Side-chain replacements in an antibody Fv directed at CB076

A protein surface that mixes exposed hydrocarbon with charged groups poses a double problem: a binder has to cover the nonpolar side chains while compensating the polar ones for the water they lose. The site considered here, on the eutherian protein CB076, is such a surface. It is largely helical, with phenylalanine, valine, leucine and proline lying among acids, amides and bases. The binder is an antibody Fv, examined as a ranked series of mutants. All structures are computer models, and every effect on binding is predicted from them rather than measured.

Target sequence: MAAKEVTITVRLIRSFEHRNFKPVVYHGINLDQTVKEFIVFLKQDVLLRTNLPPPLRNYKYDKLKIIHQAHKAKTNELVLSLEDDDRLLLKEDSTLRAAGIANETEIAFFCEEDYKKYKANPISSW

Starting Fv: VH: QVQLVQSGAEVKKPGASVKVSCKASGYAFTALPINWMRQAPGQGLEWMGWILAGSRRIKYADKFQGRVTFTLDTSISTAYMELSRLRSDDTAVYYCARPDETTLIIAYWGQGTLVTVSS VL: DVVMTQSPLSLPVTLGQPASISCRSSQSVVESDGVTPLHWYLQKPGQSPQLLIYKVSNRASGVPDRFSGSGSGTDFTLKISRVEAEDVGVYYCMQDLYGRGTFGQGTKLEIK

Predicted structure:
């Protein structure tokens, strides 16, 4: 019997306006850890990834949001849907499992401050 | 409070291997890398590498590549450093250390493990 | 690999006087985003190292304000404005740019 590990994709969002983002795949993720613990891990892991461009490594990521589970093809034209924050933003004191993370889930990792600014004036730049 | 407790002193002969354990107590064992350093008697600190449990990523210092292996047992929050083909100049105190979870800078050190390599 | 060179290696100081320790890297330790992962540690006699200063100039928790760090590029300095007896030990600079650490040789501070 083989042990089953959860694989997730983390979309690192450097800029909503300039659409600067990159996916990173994580294997063997323990769903019983808290969101707070996972954020600490992601910050450290991203910083140590020398194959990522420097602007993506040492950026002030602090929030996670599920990218629409039901319709990935409809994760709408842009970097991240601005809808359903109350449901899709991960709460730090929840486990990943309780927050709805499962195998093959895609989540966005971004700066909350920049997200709020973008939400207030969602203008894309080339 | 964060504590890193290391295994006891070891005496080895040249050519043998040694495996030092580092038990972490507290939160975030899988979230932060365990770093390994050593310090030969009367000498300075030397970084050996790190292992990050959550992503299973490892970095070895070039000097130790091929002789050192880092492993983990996450069920008991313990990291291991194994150094093979020991030489007399591997005699040192070996330390594990990890970053503070806020600053991400190495701040918490184990008590050290003296490994003596003598014929 | 980045080589860290400290000066002096031995630093006898009169109690209450200032002390200054230099650290030079063989190449720039500044990331393209401007962050400089250059840190200072103190190892007191018989103890494990303890973090004093991180990212050039930030004091670690509980470190007295008589300790300060400065520098940029390849040249860094740790200063103690007034040396106290408890400051005896070996001081190390350490860089960990791109997750690859190296330490200086150490500077042994003694009260003369």
């Amino acid at each position: 019997m083989a042990a089953k590990e959860v694989t997730i994709t983390v979309r690192l969002i450097r800029s909503f306006e300039h659409r600067n983002f990159k996916p990173v795949v994580y294997h063997g993720i323990n769903l019983d850890q808290t969101v707070k613990e996972f954020i600490v891990f992601l910050k450290q892991d991203v910083l140590l990834r020398t194959n990522l461009p420097p602007p993506l490594r040492n950026y002030k990521y602090d929030k996670l949001k599920i990218i629409h589970q039901a319709h990935k093809a409809k994760t709408n034209e842009l970097v991240l849907s601005l809808e359903d924050d109350d449901r899709l933003l991960l709460k730090e004191d929840s486990t990943l499992r309780a927050a709805g993370i499962a195998n093959e889930t895609e989540i966005a990792f971004f700066c909350e401050e920049d997200y709020k600014k973008y939400k207030a004036n969602p203008i894309s730049s080339w | 409070q964060v504590q890193l407790v290391q295994s006891g002193a070891e005496v080895k002969k040249p050519g043998a291997s040694v495996k030092v354990s580092c038990k972490a107590s507290g939160y975030a064992f899988t979230a932060l890398p365990i770093n390994w350093m050593r310090q030969a008697p009367g000498q300075g600190l030397e970084w050996m590498g790190w292992i990050l449990a959550g992503s299973r990523r490892i970095k070895y210092a070039d000097k130790f590549q091929g002789r050192v292996t880092f492993t983990l047992d996450t069920s008991i929050s313990t990291a291991y450093m194994e150094l093979s083909r020991l030489r007399s100049d591997d005699t040192a105190v070996y330390y594990c250390a990890r970053p503070d979870e806020t600053t991400l800078i190495i701040a918490y050190w184990g008590q050290g493990t003296l490994v003596t390599v003598s014929s | 690999d980045v080589v860290m060179t400290q000066s002096p290696l031995s630093l006898p100081v009169t109690l209450g006087q200032p002390a200054s320790i230099s650290c030079r890297s063989s190449q720039s330790v500044v990331e393209s985003d401007g962050v400089t992962p250059l840190h200072w540690y103190l190892q007191k006699p018989g103890q494990s190292p303890q973090l004093l200063i991180y990212k050039v100039s930030n004091r670690a928790s509980g470190v007295p304000d008589r300790f300060s760090g400065s520098g940029s590029g390849t040249d860094f300095t740790l200063k103690i404005s007034r040396v106290e007896a408890e400051d005896v030990g070996v001081y190390y600079c350490m860089q960990d740019l791109y997750g690859r650490g190296t330490f200086g040789q150490g500077t042994k501070l003694e009260i003369k």

Binder residues carry H: for the heavy chain or L: for the light chain, target residues have no prefix, and numbering is sequential along each chain. Each mutant is built on and compared with the best design so far, called the reference. In the starting model, the heavy chain covers the stretch from Glu37 to Arg49, while the light chain meets Pro54, Arg57 and Asn58.

The first mutant combines H:Arg57→Gln in CDR-H2 with L:Tyr98→His in CDR-L3. H:Arg57 forms a salt bridge with Asp45, hydrogen-bonds to the Leu48 backbone and lies against the like-charged Arg49, while L:Tyr98 rests on the target's Arg57. The pair comes out far behind in the prediction, and the starting design remains the reference. The model finds no reliable binding position. Losing the charge opposite Asp45 is a plausible cause, although the two replacements cannot be separated.

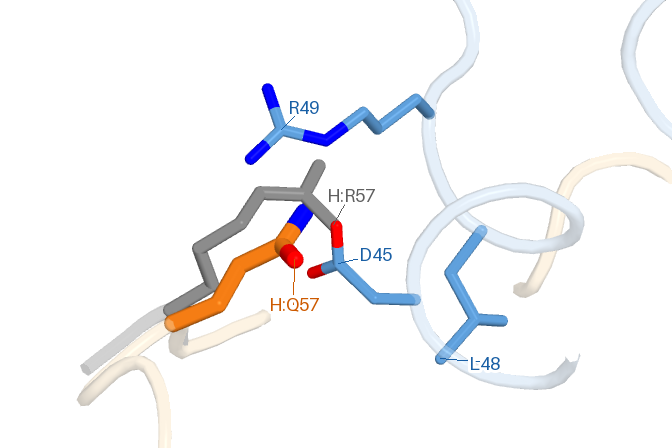
H:Arg57→Gln laid onto the reference pose, with the old side chain in gray, the new one in orange, and target residues Asp45, Leu48 and Arg49 in blue. The close-ups each come from a single predicted structure, whose polar contacts are dashed; a bond that most other predictions lack is treated as absent in the text.

H:Tyr27→Asp and H:Leu52→Lys alter a CDR-H1 residue that touches Glu37 and a CDR-H2 residue that lies against Phe41 and Asp45. The prediction puts this mutant far behind the reference. Its placement is uncertain, but an acid near Glu37 could be repelled, and a lysine beside Phe41 could be costly to strip of water.

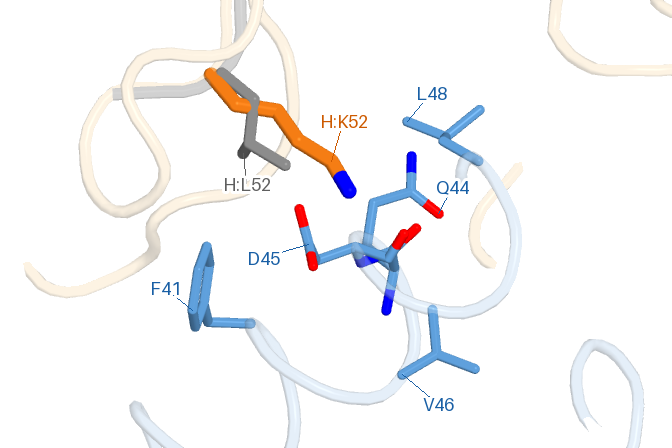
H:Leu52→Lys laid onto the reference pose, near Phe41, Gln44, Asp45 and Leu48.

Within CDR-H2, H:Leu52→Phe is paired with H:Gly54→Trp. The leucine contacts Phe41 and Asp45, whereas the glycine only grazes His27 and Phe41. This mutant comes out about level in the prediction and is not retained. The phenylalanine adds Gln44 and Leu48 to the leucine's partners, the tryptophan spreads over Ile29, Gln33, Glu37, Phe38 and Phe41, and L:Glu31 reaches Pro54. The contacts do not explain why this wider coverage brings no advantage.

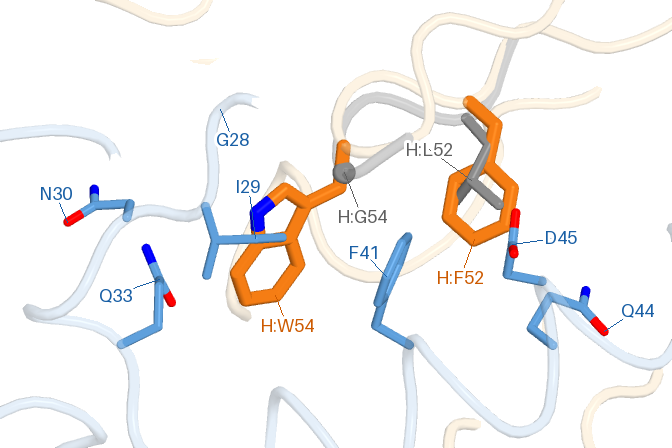
H:Gly54→Trp and H:Leu52→Phe, with Ile29, Gln33, Phe41, Gln44 and Asp45.

The next mutant carries H:Ser55→Asn and L:Tyr98→Glu. The CDR-H2 serine touches Phe41 and hydrogen-bonds to Asp45, and the tyrosine lies on the target's Arg57. Together the replacements come out ahead in the prediction, and both pass into a new reference. H:Asn55 keeps the serine's interactions, while L:Glu98 settles against Thr50. Elsewhere, H:Arg57 gains a hydrogen bond to the Asp45 backbone and stops pressing on Arg49, H:Leu104 reaches Leu47, and L:Glu31 meets Pro54. The benefit may lie in this broader adjustment, and neither replacement can be credited alone.

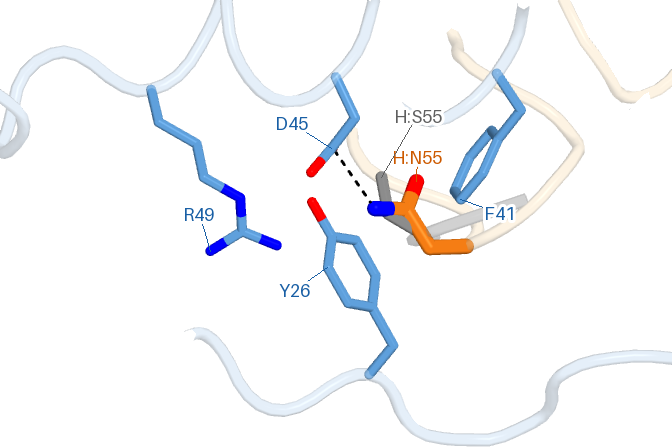
H:Ser55→Asn beside Tyr26, Phe41, Asp45 and Arg49.

H:Leu52→Ile exchanges the side chain lying on Phe41 and Asp45 for its isomer. In the prediction the mutant falls far behind, with no dependable arrangement of the complex. Since size and hydrophobicity are nearly unchanged, shape is the likely cause. Isoleucine branches next to the backbone, unlike leucine or the phenylalanine tolerated earlier, and may crowd the loop.

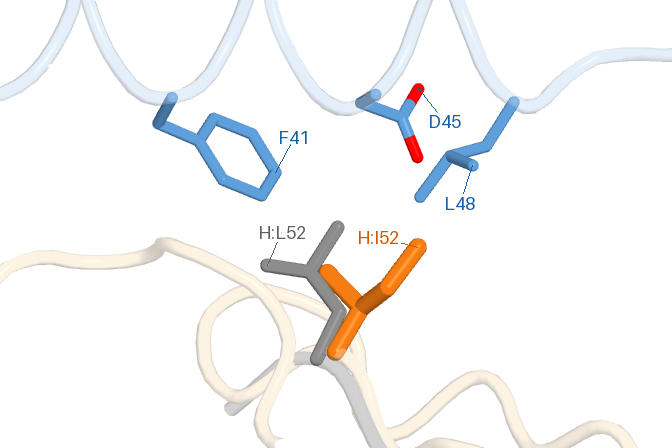
H:Leu52→Ile laid onto the reference pose, with Phe41, Asp45 and Leu48.

H:Ala28→Trp enlarges a CDR-H1 residue touching Glu37, and the accompanying H:Trp50→Val shrinks a CDR-H2 residue covering Leu48. This combination comes out far behind in the prediction. Its contacts cannot be assigned with confidence; uncovering Leu48, crowding Glu37 or both could be responsible.

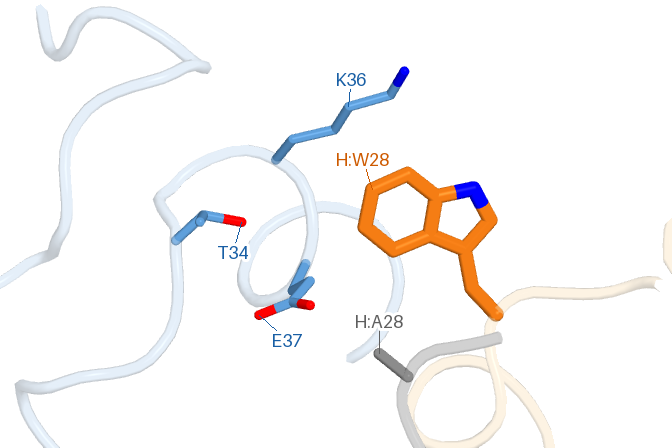
H:Ala28→Trp near Thr34, Lys36 and Glu37.

Another mutant joins H:Asn55→Met to H:Leu104→Ser. The asparagine contacts Phe41 and hydrogen-bonds to Asp45, while the CDR-H3 leucine lies across Lys43, Gln44 and Leu47. The predicted result is far behind the reference, and the Fv has no well-defined position. Methionine cannot supply the amide's hydrogen bond, and serine offers little nonpolar surface, so either loss might matter.

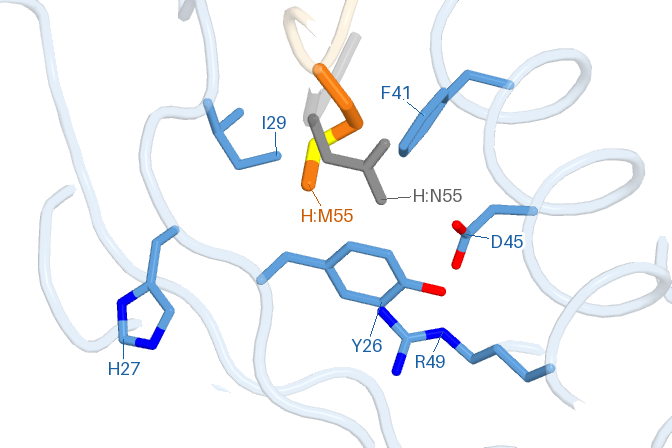
H:Asn55→Met with Tyr26, Phe41, Asp45 and Arg49.

H:Arg57→Lys changes a residue that now pairs with Asp45, hydrogen-bonds to the backbones of Asp45 and Leu48, and leans on Leu48. Lysine comes out behind in the prediction, so arginine stays. The salt bridge and the proximity to Arg49 persist, but the backbone bonds and the Leu48 packing disappear. Charge therefore seems to be only part of the role of arginine, whose flat guanidinium group can donate hydrogen bonds in several directions.

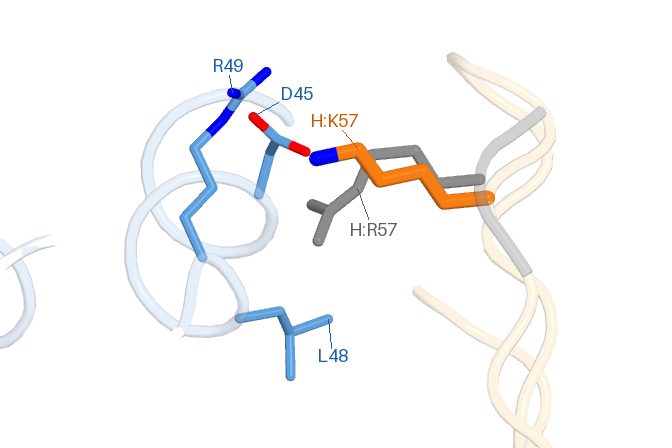
H:Arg57→Lys beside Asp45, Leu48 and Arg49.

In the light chain, L:Val56→Ala accompanies L:Gly99→Ala. The CDR-L2 valine has no consistent contact with the target, and the CDR-L3 glycine just brushes Leu48. The prediction places this mutant ahead, and it becomes the reference with both alanines. L:Ala99 now sits against Leu48, while L:Ala56 still lacks a steady partner. A methyl group filling space beside the leucine is a reasonable explanation, although an indirect effect of L:Ala56 cannot be excluded.

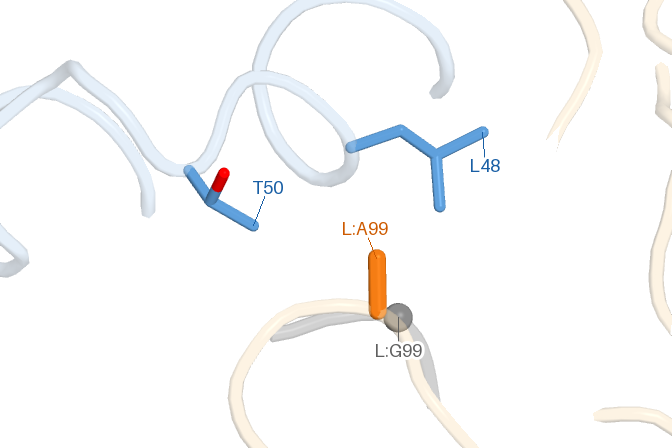
L:Gly99→Ala with Leu48 and Thr50.

H:Arg57→Asn puts a short, neutral amide in place of the arginine that engages Asp45 and Leu48. The mutant ends far behind in the prediction and cannot be placed reliably. Asparagine has neither the reach nor the charge that lysine retains, which may explain the larger setback.

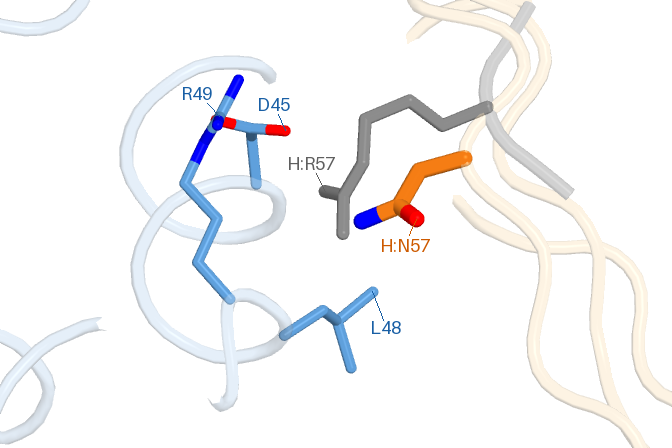
H:Arg57→Asn near Asp45, Leu48 and Arg49.

H:Arg57→Trp is combined with L:Val35→Thr, altering the same partner of Asp45 and Leu48 along with a CDR-L1 contact to Asn58. These replacements come out far behind in the prediction, leaving the binding geometry unresolved. The threonine's share is unknown, but the result fits a need for positive charge opposite Asp45.

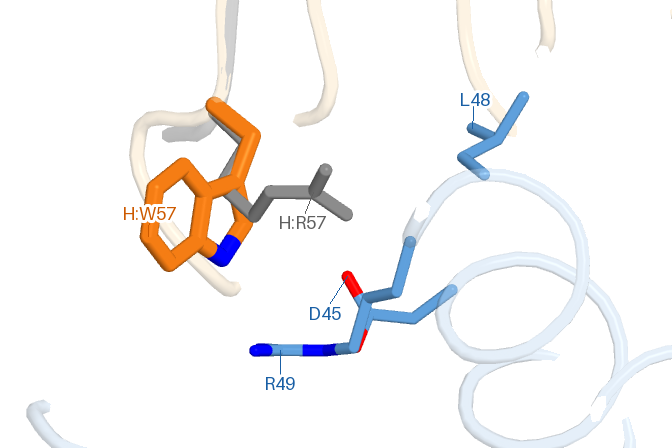
H:Arg57→Trp laid onto the reference pose, with Asp45, Leu48 and Arg49.

H:Pro33→Ala replaces a CDR-H1 proline that rests against Gln44. Alanine comes out ahead in the prediction and is carried into the reference. Its backbone hydrogen-bonds to Gln44, plausibly because removing the proline ring frees an amide NH. H:Leu52 also reaches Gln44, and L:Glu98 leaves Thr50 for a salt bridge with the target's Arg57, so part of the gain may arise away from the replacement.

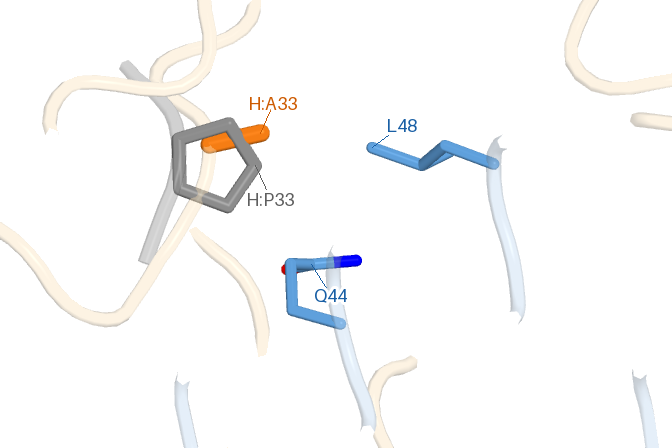
H:Pro33→Ala beside Gln44 and Leu48.

H:Gly54→Tyr is paired with L:Asp33→Phe. The glycine scarcely reaches Phe41, whereas the CDR-L1 aspartate lies against Pro54, Pro55 and Asn58 and hydrogen-bonds to Asn58. In the prediction this mutant lands behind the reference. The tyrosine contacts Ile29, Gln33 and Phe41, with a hydrogen bond to Gln33, and the phenylalanine touches Arg14 and Pro55. L:Glu31 shifts from Pro54 to Asn58, and H:Leu104 loses Gln44. Giving up the aspartate's hydrogen bond may outweigh the new contacts, though neither replacement is tested alone.

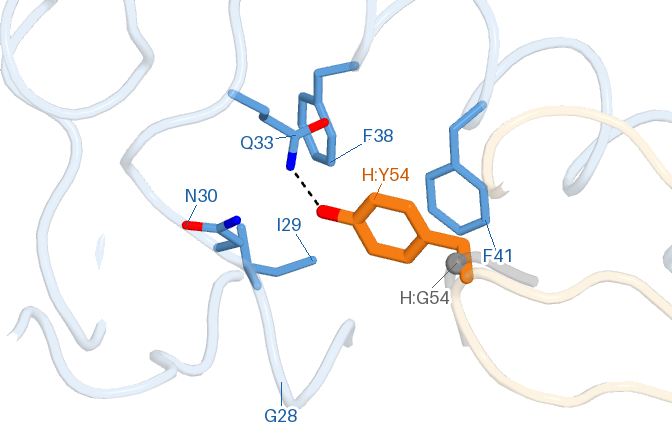
H:Gly54→Tyr with Ile29, Gln33, Phe38 and Phe41.

H:Ala31→Trp enlarges a CDR-H1 residue seated against Val40 and Phe41. The mutant comes out behind in the prediction and is set aside. Tryptophan keeps Phe41 but trades Val40 for Glu37, which H:Ala28 no longer touches. The indole is probably too large for the space that the methyl group occupies.

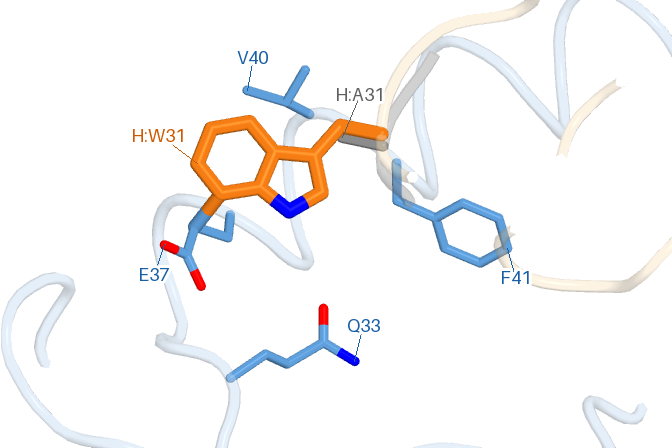
H:Ala31→Trp near Gln33, Glu37, Val40 and Phe41.

The best design of the series carries H:Pro33→Ala, H:Ser55→Asn, L:Val56→Ala, L:Tyr98→Glu and L:Gly99→Ala. It comes out far ahead of the starting Fv in the prediction, and its interface is modelled with confidence.

Final Fv: VH: QVQLVQSGAEVKKPGASVKVSCKASGYAFTALAINWMRQAPGQGLEWMGWILAGNRRIKYADKFQGRVTFTLDTSISTAYMELSRLRSDDTAVYYCARPDETTLIIAYWGQGTLVTVSS VL: DVVMTQSPLSLPVTLGQPASISCRSSQSVVESDGVTPLHWYLQKPGQSPQLLIYKASNRASGVPDRFSGSGSGTDFTLKISRVEAEDVGVYYCMQDLEARGTFGQGTKLEIK

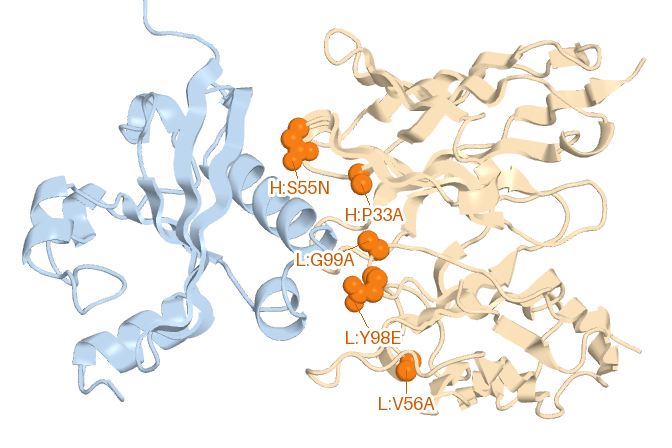
The whole final complex, with the target in pale blue, the binder in pale orange and the side chains that differ from the start as orange spheres.

The predictions favor a binder that fits closely along the helix bearing Phe41, Gln44, Asp45 and Leu48 and satisfies its polar groups. Asp45 is best served by H:Arg57, with a hydrogen-bonding neighbour such as H:Asn55, and Gln44 by the backbone of H:Ala33. Around these, the favored design places small side chains at H:Ala28 and H:Ala31, sets H:Leu52 on Phe41 and H:Leu104 on Leu47, and covers Leu48 with H:Trp50 and L:Ala99. Toward the target's Arg57 and Asn58 it presents the acidic L:Glu31, L:Asp33 and L:Glu98.

The clearest things to avoid, each shown by a single replacement, are exchanging H:Arg57 for lysine or a short neutral amide, branching next to the backbone at H:Leu52, a bulky ring at H:Ala31, and proline in place of H:Ala33. The other preferences rest on paired replacements or modelled contacts and are less certain. No mutant that adds a large aromatic side chain comes out ahead, so at this site the predictions favor well-placed polar partners and close nonpolar fit over wider coverage.